# Substitutions in a minibinder against a BclA C-terminal domain

The target is a BclA C-terminal domain-containing protein from the Bacillus cereus group, and the binder is a 67-residue minibinder with three helices.

Target sequence: MQGPQGIQGPQGIQGPTGATGATGSQGPTGDTGPTGAGATGATGATGVSTTATYAFANNTSGTAISVLLGGTNVPLPNNQNIGPGITVSGGNTVFTVANAGNYYIAYTINLTAGLLVSSRITVNGSPLAGTINAPTVATGSFSATIIANLPAGAAVSLQLFGVVAVATLSTATPGATLTIIRLS

Starting design: DIELTEEEEEIFQEEKEYMKDYVKENGVSFEELEEKANEYIEEMKKEFPDFDSSLFDRVLEYLKEVL

Here is the predicted structure of the unmutated complex.
């Protein structure tokens, strides 16, 4: 039984309109040039909005994620909507941002099973402070939201970690989500 | 001191048996588990100063006995 395929998320916010082209010269009086109709300046180099750099991905497949002596990156193969400036690798586990900047990063995890497992965001393999959830027994959900400064080329992953566990992602709700938006 | 509900205790008992089997299947020694657990608990205490490691202690005690 397969639920309806998810609708691709809305396209990110259009960047700001480029600067208005220069007003043309005034109309002729003697040798004064005309006020140009100013072709709409070639669409000014499209104002590059940093929020055109975004990624959304989730896991609706109910993946079982095994953790032994460390961390295991959570695959996010579903409902991907990824704009320019972020690339995906590592079997849908690694989201690499091209540009340095301040990024909004949010995740959720919903488990149907798991004991003594924690969650976090890693950046280039290192835990991102403020994104760690402590383990609890029988808890079904983890989340965190942060705005973080990332270097160019930073590899971002959602990770389950601990000592020994198997965590099973829910299929009754999205079992894991990750959102990354460049703010500046 | 973590107090578990009846439902949570049932989950704990089931999951620790799975943990034993998984560790045995992968050939991981108790010493490796203990070392990682100590690192993990230190990390948790830095992040959460009131972190209670008693459930981990229970799991480690069990695994030491059965591995």

The starting design lies across a largely nonpolar surface of strands and loops. Helix 1 covers target L68, L115, L116, V164 and V166. Helix 2 runs from target L69 past V163 and F161 to I132, while the following loop and helix 3 meet the target's I132–V137 stretch. Binder Y40 hydrogen-bonds to target S118, and binder E43 forms a salt bridge with target R120.

All structures and binding outcomes here are computed predictions, not measurements. Each candidate makes substitutions in the running best, initially the starting design, and is compared with it.

## 1. N26I and E47N

Binder N26, in helix 1, rests on target L68, and binder E47, in helix 2, on target I132. With both replaced, the candidate ranks far worse. It has no reliable predicted placement on the target, so contacts cannot explain the result or separate the substitutions.

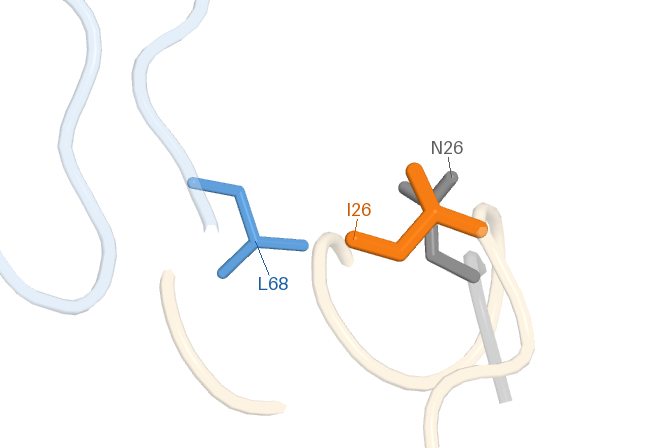
N26I beside target L68, with the old side chain gray, the new one orange and the target blue. These views use one predicted model apiece and draw its polar contacts as dashes; the text follows the consensus of the predictions, so the two can differ.

## 2. E47Y and V59R

E47 lies against target I132, while V59 in helix 3 only grazes target L116. Predicted binding is reduced. Y47 keeps the I132 contact and R59 reaches L116. Placing a charge beside that leucine may be costly, though neither substitution is tested alone.

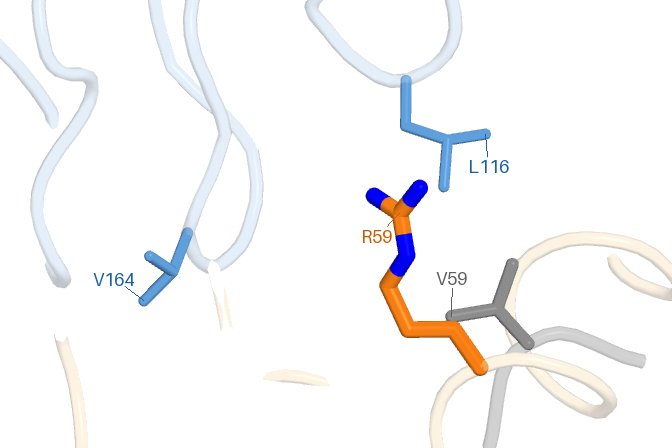
V59R with target L116 and V164.

## 3. Y40W

Y40, in helix 2, hydrogen-bonds to target S118 and packs against it, P135, F161, G162 and V163. Tryptophan here ranks worse. It retains the other neighbors but loses S118 entirely, and binder F56 leaves target P135. The larger ring probably fits less well, and it has no hydroxyl to offer the serine.

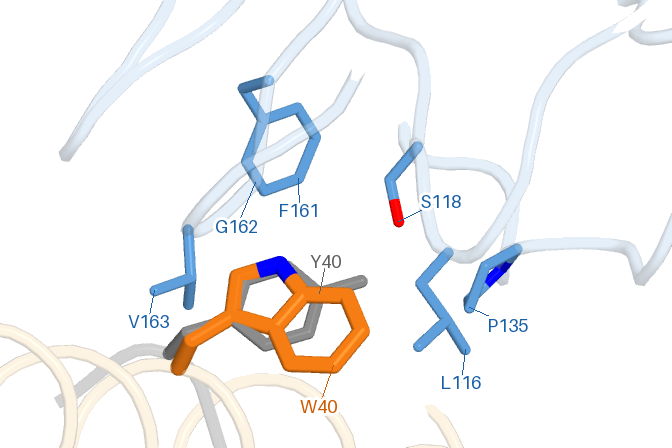
Y40W among target L116, S118, P135, F161, G162 and V163.

## 4. Y40Q

Glutamine replaces the same tyrosine, between target S118, P135 and F161–V163. Predicted binding is greatly reduced. Q40 hydrogen-bonds to both S118 and the V163 backbone, but side-chain packing on P135 and V163 disappears, and binder F56 also loses V163. Hydrogen bonds apparently cannot make up for the ring's nonpolar surface.

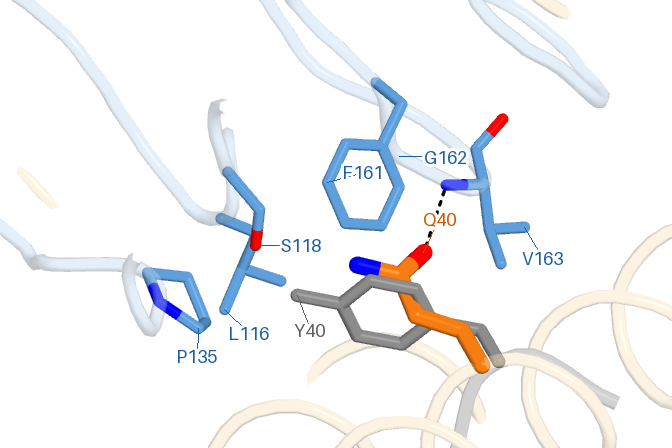
Y40Q among target L116, S118, P135, F161, G162 and V163.

## 5. M44P

M44 extends from helix 2 to target I132 and F161. The proline candidate ranks far worse. P44 touches I132 and P135 but misses F161, and binder Y40 stops packing on target S118. Proline lacks the backbone NH that a helix needs, so it likely distorts this part of the interface.

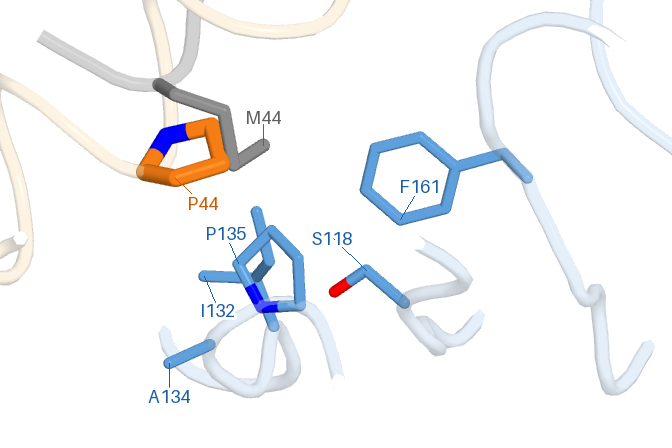
M44P with target S118, I132, A134, P135 and F161.

## 6. F48Y and F51R

Both phenylalanines sit in the loop after helix 2, F48 on target I132, N133 and A134, and F51 on target P135. Replacing them sharply reduces predicted binding. Y48 and R51 hydrogen-bond to the target backbone at I132 and A134, respectively, but Y48 loses N133, and neither R51 nor binder F56 packs on P135. Lost aromatic packing on the proline is a plausible cause, although the two effects are not separated.

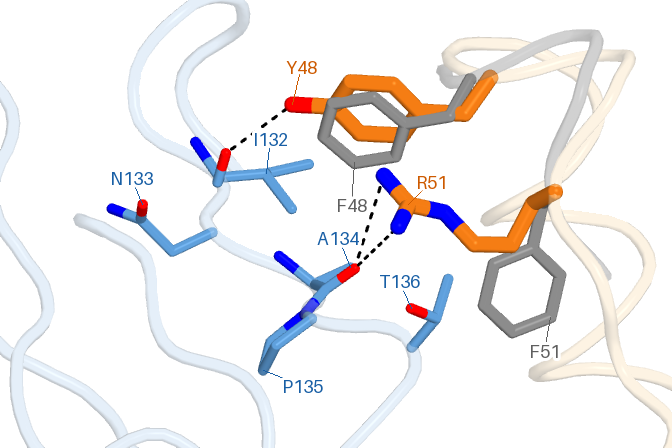
F48Y and F51R along target I132, N133, A134, P135 and T136.

## 7. Y22L and L33Y

Y22 in helix 1 covers target S66, L68 and V164, while L33 in helix 2 just brushes target L68, L69 and V163. The pair ranks worse. L22 now meets V164 and A165, and Y33 meets V163 and V164, as binder M19 loses V164 and binder A37 loses V163. The new tyrosine may crowd its neighbors off these valines.

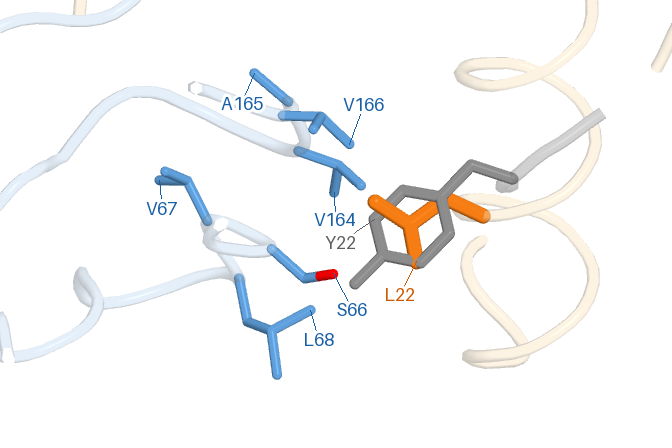
Y22L with target S66, V67, L68, V164, A165 and V166.

## 8. M19G and N26G

In helix 1, M19 packs on target L116 and V164, and N26 on target L68. With two glycines, the candidate ranks far worse. Neither holds a steady target contact, and binder Y22 slips off L68. The pair removes packing surface and probably loosens the helix as well.

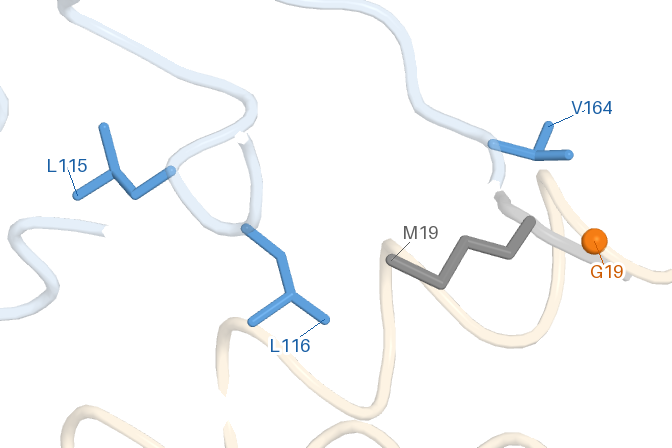
M19G with target L115, L116 and V164.

## 9. Y22F

This substitution removes the hydroxyl from the ring lying on target S66, L68 and V164. Predicted binding is essentially unchanged. F22 keeps those contacts and adds V166, suggesting that the hydroxyl contributes little here. The starting design remains the running best.

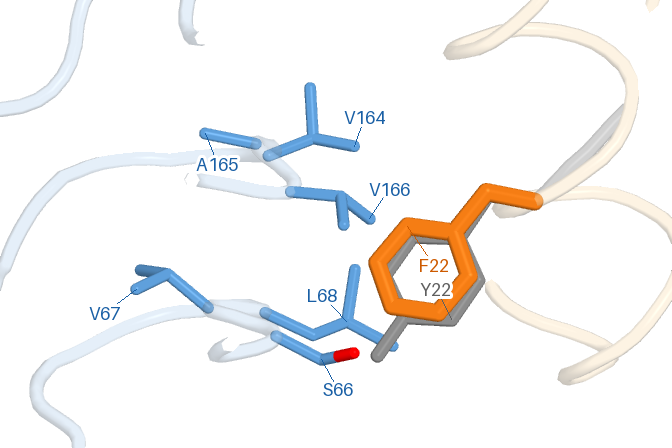
Y22F with target S66, V67, L68, V164, A165 and V166.

## 10. E15V

E15, in helix 1, leans on target L115. Valine in its place ranks worse. V15 still touches L115, and binder Y18 gains a hydrogen bond to target S66, so the contacts do not explain the drop. Valine's weak preference for helices may contribute.

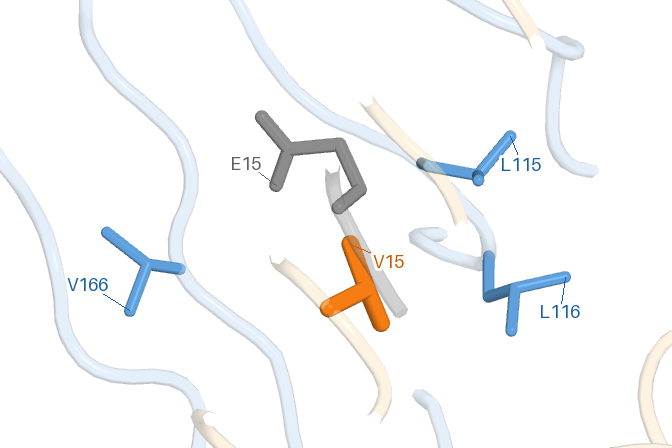
E15V with target L115, L116 and V166.

## 11. Y22R and M44L

Y22 contacts target S66, L68 and V164, and M44 contacts target I132 and F161. Together the substitutions reduce predicted binding. R22 only skims S66 and V164, while L44 trades both of methionine's partners for P135. Either a charge on the nonpolar patch or the shorter reach at position 44 could be responsible.

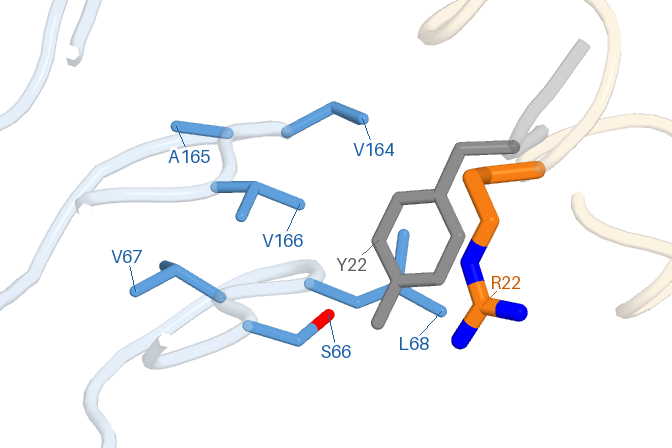
Y22R with target S66, V67, L68, V164, A165 and V166.

## 12. Y40F and E65K

Y40 supplies the hydrogen bond to target S118, whereas E65 in helix 3 has no lasting target contact. This candidate ranks worse. F40 keeps most of the packing but loses the hydrogen bond and target V163, and K65 makes no steady contact either. The missing hydroxyl is the likelier cause, though the charge reversal cannot be excluded.

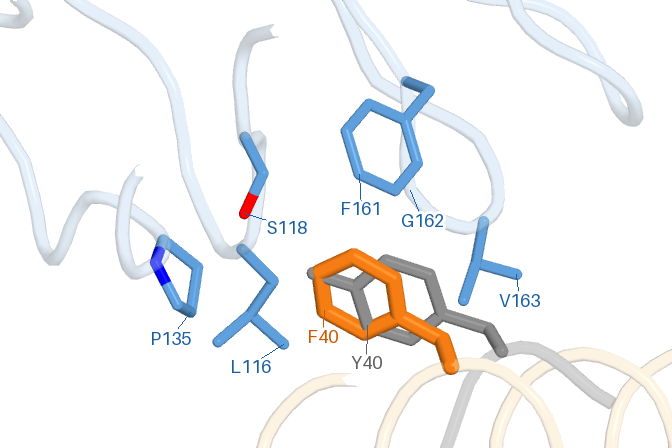
Y40F among target L116, S118, P135, F161, G162 and V163.

## 13. Y22L and E47Y

Y22 sits on target S66, L68 and V164, and E47 on target I132. Predicted binding is improved, and this candidate becomes the running best, carrying both substitutions forward. L22 stays on S66 and L68 while giving up V164, and Y47 packs on I132. A ring may suit that isoleucine better than a carboxylate does, but neither substitution can be credited alone. Each appeared earlier in a pair that ranked worse, which suggests that L33Y and V59R were the liabilities, or that these two work together.

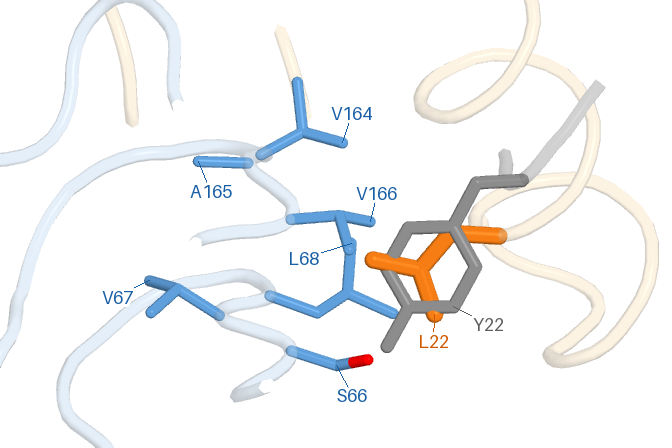
Y22L with target S66, V67, L68, V164, A165 and V166.

## 14. Y18K

Y18, in helix 1, rests against target V166. With lysine, the candidate ranks better and becomes the running best. K18 keeps the V166 contact, and binder Y40 packs on target P135, while binder E8 and I11 lose target V137 and A138. The contacts offer no clear explanation. Lysine's aliphatic stem may be enough for the valine, leaving its charge free to face water.

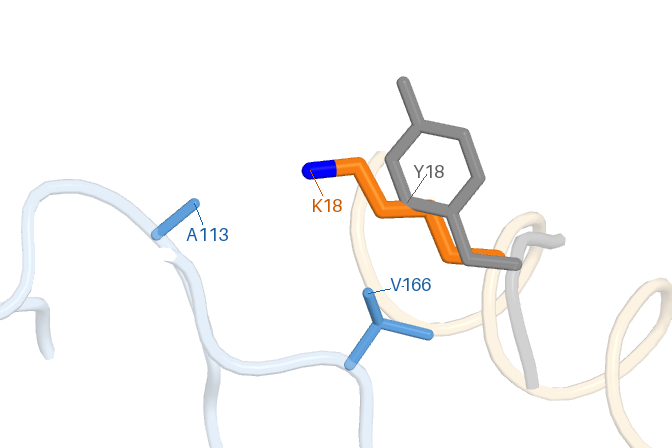
Y18K with target A113 and V166.

## 15. E15Y and F48W

E15 touches target L115, and F48 lies along target I132, N133 and A134. The larger side chains reduce predicted binding. Y15 spreads over target A113, G114, L115 and V166 and hydrogen-bonds to T168, while W48 keeps the same partners as phenylalanine. Binder L55 loses target L116, so the added bulk may shift the binder despite the extra contacts. Neither substitution is kept.

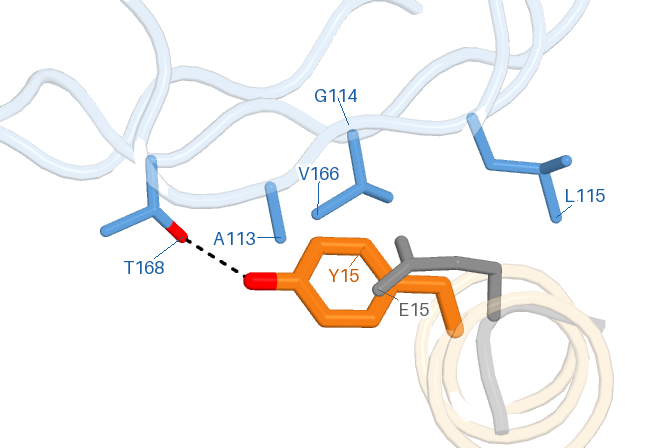
E15Y with target A113, G114, L115, V166 and T168.

## The best design and what the target favors

Candidate 14 is the best overall, carrying Y18K, Y22L and E47Y. It ranks far better than the starting design, and its interface is predicted with confidence.

Final design: DIELTEEEEEIFQEEKEKMKDLVKENGVSFEELEEKANEYIEEMKKYFPDFDSSLFDRVLEYLKEVL

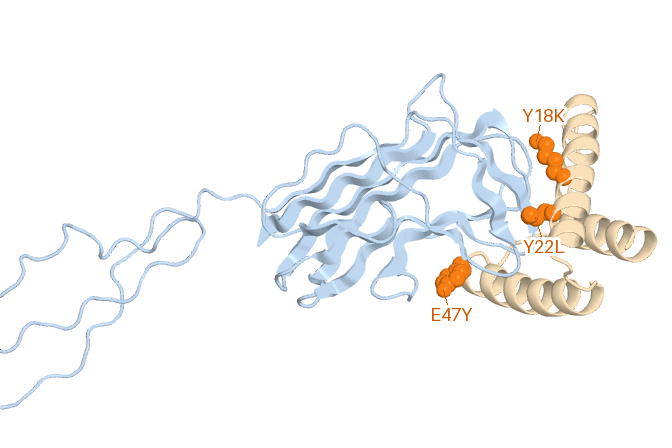
The whole final complex, with the target pale blue, the binder pale orange and the side chains that differ from the start as orange spheres.

The predictions favor broad nonpolar packing around a well-placed polar contact. Binder position 40 needs tyrosine, whose ring covers target P135 and F161–V163 while its hydroxyl reaches S118. Nearby, they favor methionine at 44 against target F161, tyrosine at 47 against I132, and phenylalanines at 48 and 51 along I132–P135, although much of this evidence comes from paired substitutions.

In helix 1, the favored arrangement keeps E15 on target L115, M19 on L115, L116 and V164, and N26 on L68. Lysine at 18 meets target V166, and a nonpolar residue at 22 covers L68, with leucine favored alongside Y47. Binder L55 and F56 on target L116, and the salt bridge from E43 to target R120, persist in the best design but are never varied.

The predictions argue against proline or glycine in the interface helices, arginine facing the nonpolar patches, and extra bulk added merely to gain contacts. Above all, they disfavor trading aromatic packing for hydrogen bonds.